The surface this nanobody covered was the end of one helix, the loop after it and the side of a neighbouring helix on an HMA domain-containing protein from Prevotellaceae. Everything I describe as a structure or an effect on binding was a computational prediction, not a measurement.

Target sequence: MEKKIFKVNGMACDHCKAKVERTLSCLKGVDSAEVDLANHTVAVTYDEELIKPTNLKKAVDEAGYEFQV

Starting nanobody (VHH, 124 residues): QVQLVESGGGLVQAGGSLRLSCAASRYISSIDAMAWFRRAPGKEREFVAAIWGRRGSTYYADSVKGRFTISRDHAKNTVSLQMNSLRPEDTAVYYCAIDSSSLYLDREGEYDYWGQGTRVTVSA

Modelled complex:
């Protein structure tokens, strides 16, 4: 398990926080995702054997935000 | 080839509890995701809960979070769904599913193997 903080642009409100957290949490390999709206970040705990940061980026970008690896 | 057999369905009053079980015909590894989906009368099949990984990480649909608990027993190759505080809207056929290569836990198209379902009816 790895825990990393990633920058995510485009999150402005609690709805955005909930959507990003849900987008990541439904991925196999992601144990938890916690958005910090004030810092425009998400802390993700994930299994490096099952999922990579590029997979996280693809999912969040598809949801309408900009995930920075 | 995986065969999945659900059991534990039945009729229960609102506020009651049921425990569903799903037996898999092969060893369930840490890369497998096992999930429960349900189909209510007249509705599309929807995600309920999933469990994956060595630590048994879980993910729940918002409508069941806090009331349902997914768990698994590697020794018995089973996954279970403890359903508490049942409501009439939980009435559905419940399906067990397994996948080794899925990325999205809550998408039924990500799962290759399915059980035949067990019926749960919650009366008012």
């Amino acid at each position: 398990m790895e825990k990393k903080i990633f920058k995510v642009n485009g999150m402005a409100c609690d709805h955005c926080k909930a959507k990003v957290e849900r987008t990541l949490s439904c991925l196999k390999g992601v144990d938890s995702a916690e958005v910090d709206l004030a810092n425009h970040t998400v802390a993700v705990t994930y299994d490096e054997e099952l999922i990579k940061p590029t997979n996280l980026k693809k999912a969040v970008d598809e949801a309408g935000y900009e995930f920075q690896v | 080839q995986v065969q999945l057999v659900e059991s534990g369905g039945g009729l229960v009053q609102a506020g009651g509890s049921l425990r569903l079980s799903c037996a898999a015909s092969r060893y369930i590894s840490s890369i497998d995701a096992m999930a429960w989906f349900r189909r209510a009368p007249g509705k599309e099949r929807e995600f309920v809960a999933a469990i994956w990984g060595r630590r048994g990480s879980t993910y729940y649909a918002d409508s069941v979070k806090g009331r349902f608990t997914i768990s698994r027993d590697h020794a018995k190759n089973t996954v279970s769904l403890q359903m508490n505080s049942l409501r009439p809207e939980d009435t559905a056929v419940y399906y067990c599913a397994i996948d080794s290569s899925s990325l999205y836990l809550d998408r039924e198209g990500e799962y290759d193997y399915w059980g035949q379902g067990t019926r749960v009816t919650v009366s008012a």

Numbering is sequential along each chain, with no antibody scheme. In the starting model, W52 in the binder's CDR2 lay across target M1, K28, G29, V30, D31 and L50. CDR3 ran alongside target C26 to K28, and CDR1 reached K28 and L50. Each variant was made from the best design so far, which I call the parent.

The first variant combined A to R at position 33, Y to I at 59 and Y to I at 104, which decreased predicted affinity. In the parent, A33 had grazed target K28, Y59 had rested on target S25 and C26, and Y104 on target C26 and L27. The variant could not be placed reliably, leaving its contacts unknown. Arginine near a lysine, or the loss of either ring, might have hurt.

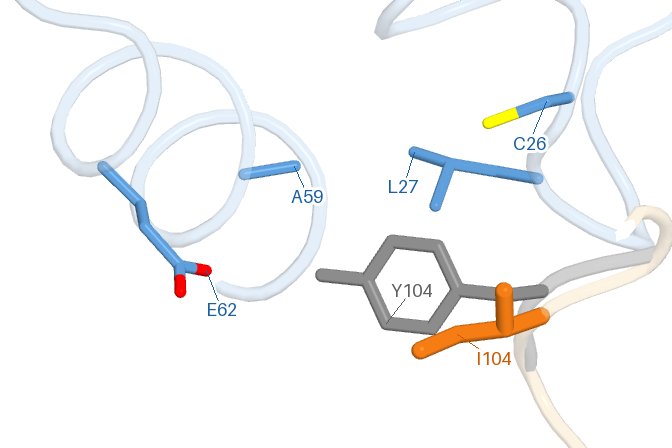
Y to I at position 104, laid onto the parent's pose, with the old side chain gray, the new one orange and target C26, L27, A59 and E62 blue. Dashes in these pictures mark polar contacts in a single prediction; the text goes by what most predictions agree on, which may be fewer bonds.

Predicted affinity following Y to M at position 104 alone turned out lower, and no dependable pose emerged. Methionine is hydrophobic but flexible, so I would infer that it substituted poorly for a flat ring against target C26 and L27.

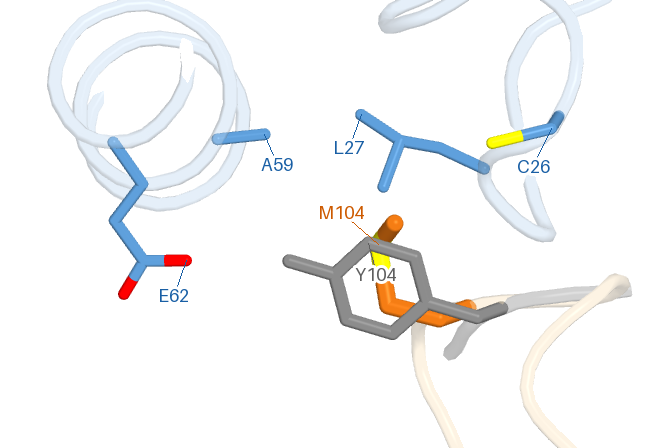
Y to M at position 104, with target C26, L27, A59 and E62.

A variant with W to I at position 52 was compared with the parent, and its modelled binding was judged worse. Its placement was uncertain, but a short, branched side chain probably could not cover the target loop around G29 as the indole had. Glycine leaves backbone exposed, which often suits a flat ring.

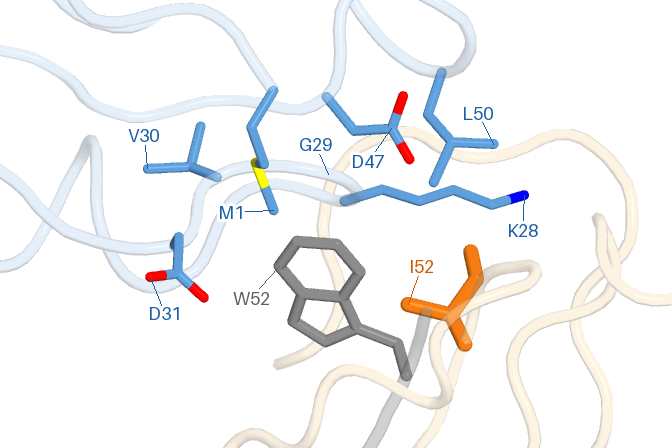
W to I at position 52, with target M1, K28 to D31, D47 and L50.

For S to N at position 100, L to F at 103 and D to E at 106, computed binding was lower. Binder S100 and L103 had both made backbone hydrogen bonds with target K28, while L103 also touched target L27 and I51, and D106 touched target C26. With no trustworthy new pose, those contacts did not explain the loss.

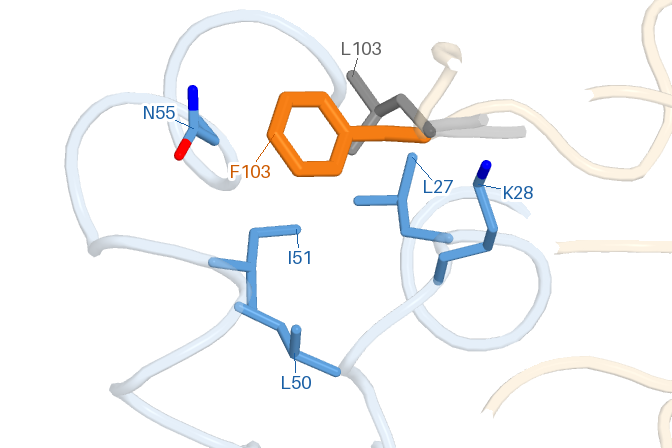
L to F at position 103, with target L27, K28, L50, I51 and N55.

Next came Y to V at position 104, L to W at 105 and D to P at 106; the predicted verdict was detrimental. This stretch had followed target C26 to K28, with binder L105 bonded backbone to backbone with C26. The new arrangement was unresolved. Altered side-chain sizes or proline's constraint on the backbone could have upset that pairing.

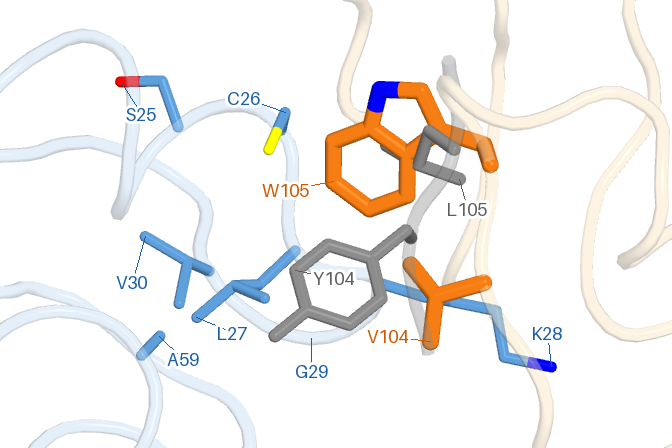
L to W at position 105 and Y to V at 104, laid onto the parent's pose, with target S25 to V30 and A59.

Within the binder, W to T at position 52, L to V at 103 and Y to M at 104 decreased expected affinity. The model settled on no clear pose. All three replacements shrank side chains that had covered the target around L27 and K28, and the methionine had already fared poorly alone.

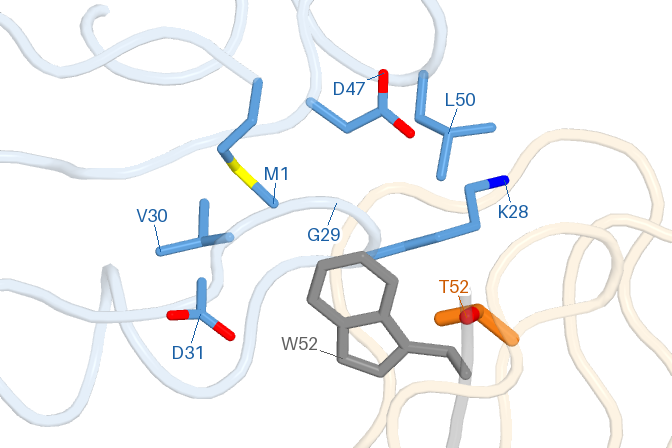
W to T at position 52, with target M1, K28 to D31, D47 and L50.

Computed affinity after A to D at position 33 came out lower. Alanine had only brushed target K28, and an aspartate might seem a natural partner for that lysine, but no credible pose supported a salt bridge. Perhaps the space was too tight, or too sheltered from water for a charge.

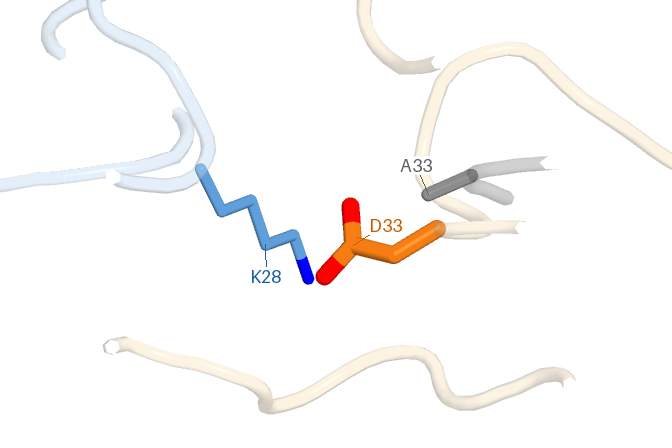
A to D at position 33, with target K28.

Set against the parent, W to N at position 52, Y to V at 59 and L to Y at 105 were together predicted to bind worse. They removed the indole over target G29, the ring beside target S25 and the leucine against target C26 to K28. The resulting geometry was uncertain, and the effects could not be separated.

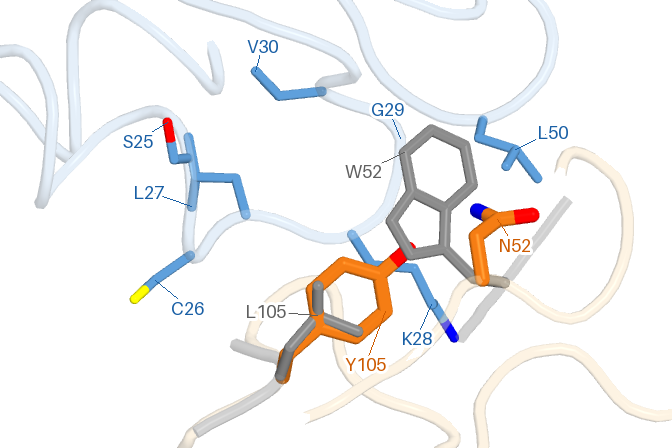
L to Y at position 105 and W to N at 52, with target S25 to V30 and L50.

For I to L at position 31, S to H at 57 and D to V at 106, modelled binding was lower. Binder I31 had contacted target K28 and L50, S57 had hydrogen-bonded to target D31, and D106 had met target C26. Histidine may have been too bulky for serine's place, though there was no reliable structure to check.

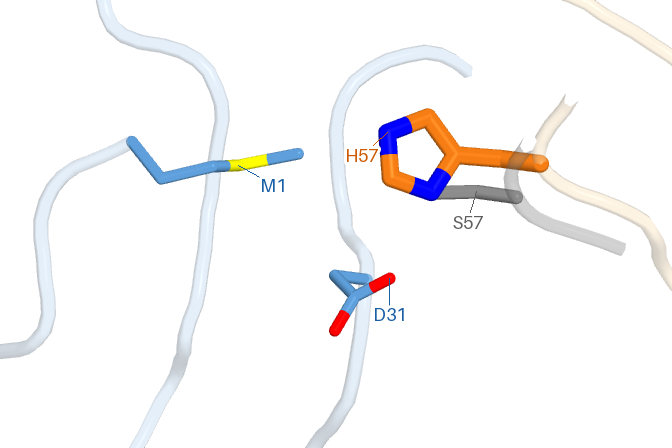
S to H at position 57, with target M1 and D31.

On L to W at position 105 alone, the computed verdict was detrimental. Leucine had fitted against target C26, L27 and K28 while its backbone bonded to C26. The variant had no convincing pose, and my inference is that the larger ring kept the two backbones apart.

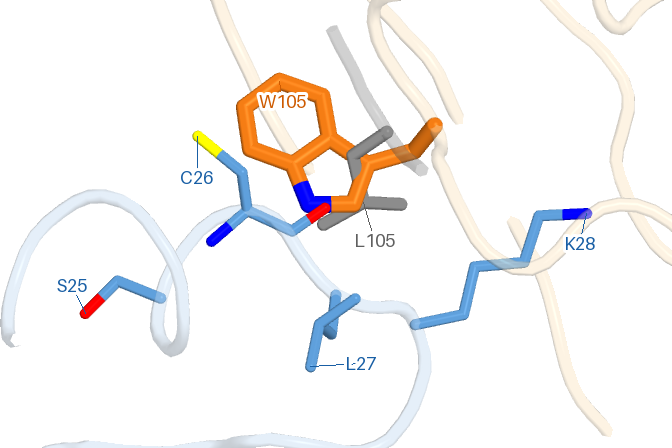
L to W at position 105, with target S25 to K28.

Changing S to K at position 57, Y to S at 59 and D to M at 106 decreased the binder's predicted affinity. The old residues had supplied a hydrogen bond to target D31 and contact with target S25 and C26. Lysine could in principle pair with that aspartate, but the model was too uncertain to show it.

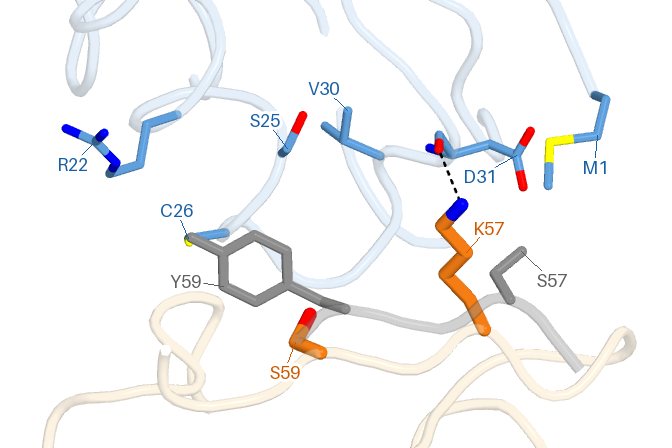
Y to S at position 59 and S to K at 57, with target M1, R22, S25, C26, V30 and D31.

Predicted affinity following D to A at position 32, Y to V at 59 and S to K at 102 turned out higher, and this variant replaced the starting design as parent. Binder A32 now grazed target K28, where D32 had made no steady contact. Position 102 went from a glancing contact to a backbone hydrogen bond with K28, while V59 only skimmed target S25 and C26.

Elsewhere, binder D99 gained a salt bridge with target K28 and L103 reached target N55, although S100 lost its backbone bond. The rearrangement around K28 may have outweighed the thinner contact at 59, but no replacement could be credited alone.

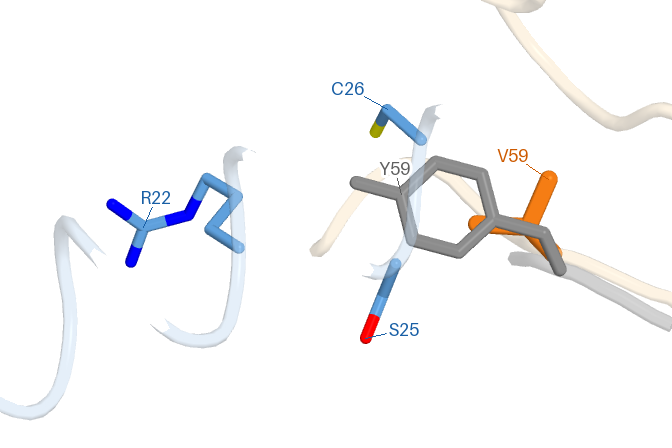
Y to V at position 59, with target R22, S25 and C26.

A variant with R to K at position 55, D to A at 99 and L to I at 105 was compared with this parent, and its predicted binding was judged far worse. It could not be positioned with confidence. Binder R55 had leaned on target M1, D99 had paired with target K28, and L105 had bonded to target C26. Alanine could neither keep the salt bridge nor offer much surface instead, and isoleucine's branch near the backbone might have disturbed the bond to C26.

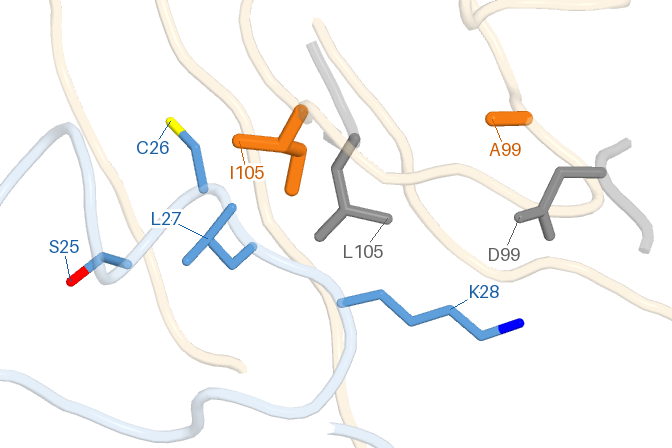
L to I at position 105 and D to A at 99, with target S25 to K28.

For I to N at position 31, computed binding was higher, and the replacement was carried forward. Asparagine kept both the backbone hydrogen bond to target K28 and the contact with target L50, so the contacts did not explain the gain. A polar side chain may simply have suited this part of CDR1.

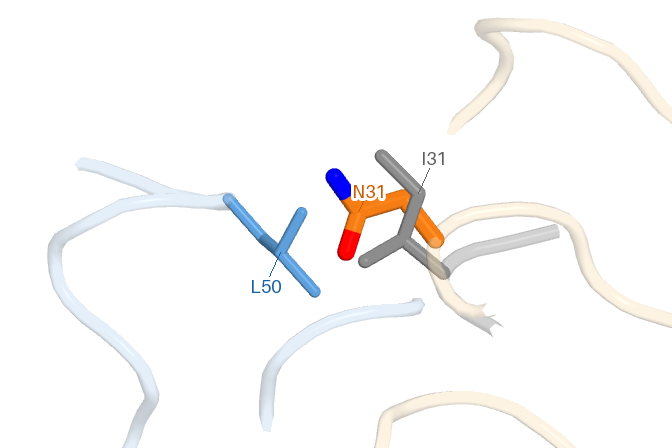
I to N at position 31, with target L50.

Then came R to Y at position 55, S to T at 57 and Y to T at 104; the predicted verdict was strongly detrimental. In the current parent, R55 formed a salt bridge with target D31, S57 hydrogen-bonded to the same aspartate, and Y104 lay against target L27 and A59. No dependable pose resulted. Losing either the charge or the ring at 104 could have contributed.

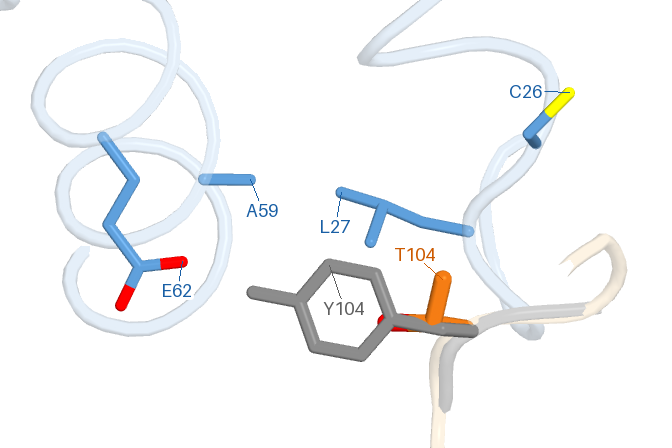
Y to T at position 104, with target C26, L27, A59 and E62.

Within the binder, W to H at position 52, L to F at 103 and D to L at 106 increased modelled affinity, giving a new parent. Histidine gave up tryptophan's contacts with target V30 and L50, but stayed against K28 and G29 and hydrogen-bonded to the G29 backbone. F103 kept the backbone bond with target K28 and the contacts with I51 and N55, and L106 still met target C26.

Binder A33 also settled against target K28 and V59 against target C26, while R54 gained a salt bridge with target D47. A smaller ring at 52 was evidently tolerated in this company, and leucine plausibly suited the nonpolar cysteine better than aspartate had.

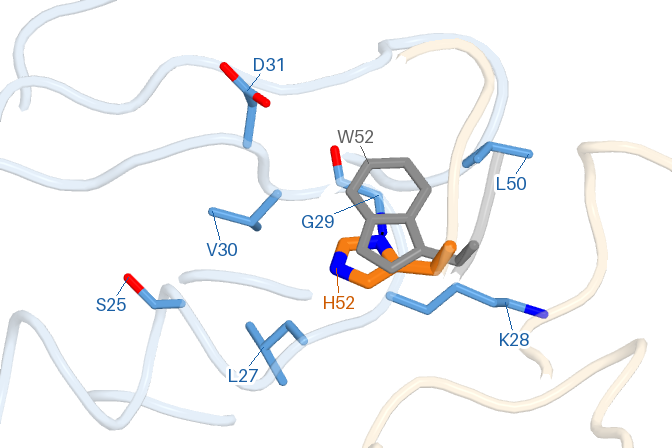
W to H at position 52, with target S25, L27 to D31 and L50.

Predicted affinity following H to W at position 52, D to L at 99 and F to L at 103 turned out far higher, and all three were kept. Tryptophan lost the bond to target G29 but spread again over M1, K28 to D31 and L50. L99 exchanged the salt bridge for close contact with target K28, and L103 added contact with that lysine while keeping phenylalanine's partners. Binder R54 lost its salt bridge and V59 its hold on target C26.

Lysine has a long hydrocarbon stem, so surrounding it with nonpolar groups may have been worth more than pairing its charge. The individual contributions were not isolated.

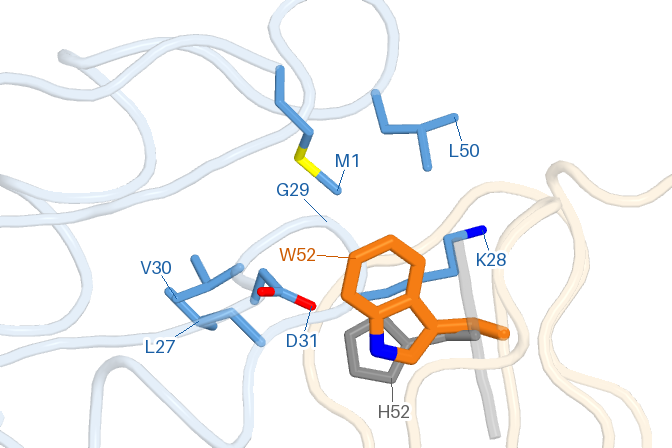
H to W at position 52, with target M1, L27 to D31 and L50.

That variant was the best overall, with a confidently modelled interface and far better predicted binding than the start. It retained I to N at position 31, D to A at 32, Y to V at 59, D to L at 99, S to K at 102 and D to L at 106.

Final nanobody: QVQLVESGGGLVQAGGSLRLSCAASRYISSNAAMAWFRRAPGKEREFVAAIWGRRGSTVYADSVKGRFTISRDHAKNTVSLQMNSLRPEDTAVYYCAILSSKLYLLREGEYDYWGQGTRVTVSA

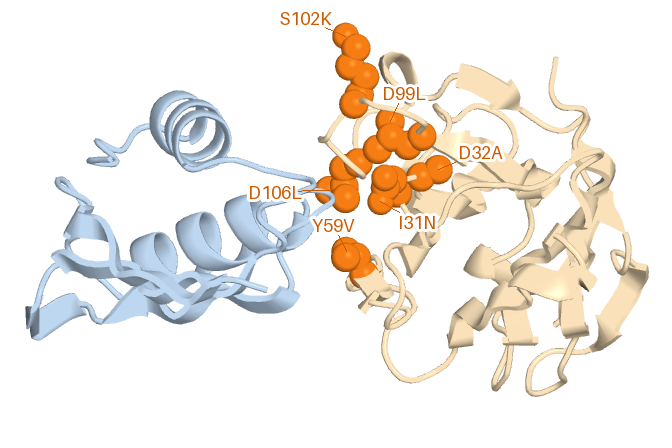
The whole final complex, with the target pale blue, the binder pale orange and side chains that differ from the start as orange spheres.

What the predictions favored was a binder built around target K28 and C26. Binder positions 31, 100, 102 and 103 made backbone hydrogen bonds with K28, while A33, W52, L99, L103 and L105 surrounded it with nonpolar surface. At target C26, they favored leucine at 105 with its backbone pairing intact, and the best design had another leucine at 106. Position 52 appeared to need a flat ring, with tryptophan covering the most, and asparagine was preferred to isoleucine at 31.

Polar partners sat around this core: binder R55 and S57 for target D31, binder Y104 and R107 for target E62, and a backbone bond from framework Y60 to target R22. The ring of Y104 also covered target L27 and A59. On the evidence of single replacements, the predictions argued against an acid at 33, an aliphatic substitute at 52, a flexible chain in place of the ring at 104, and a bulky ring at 105.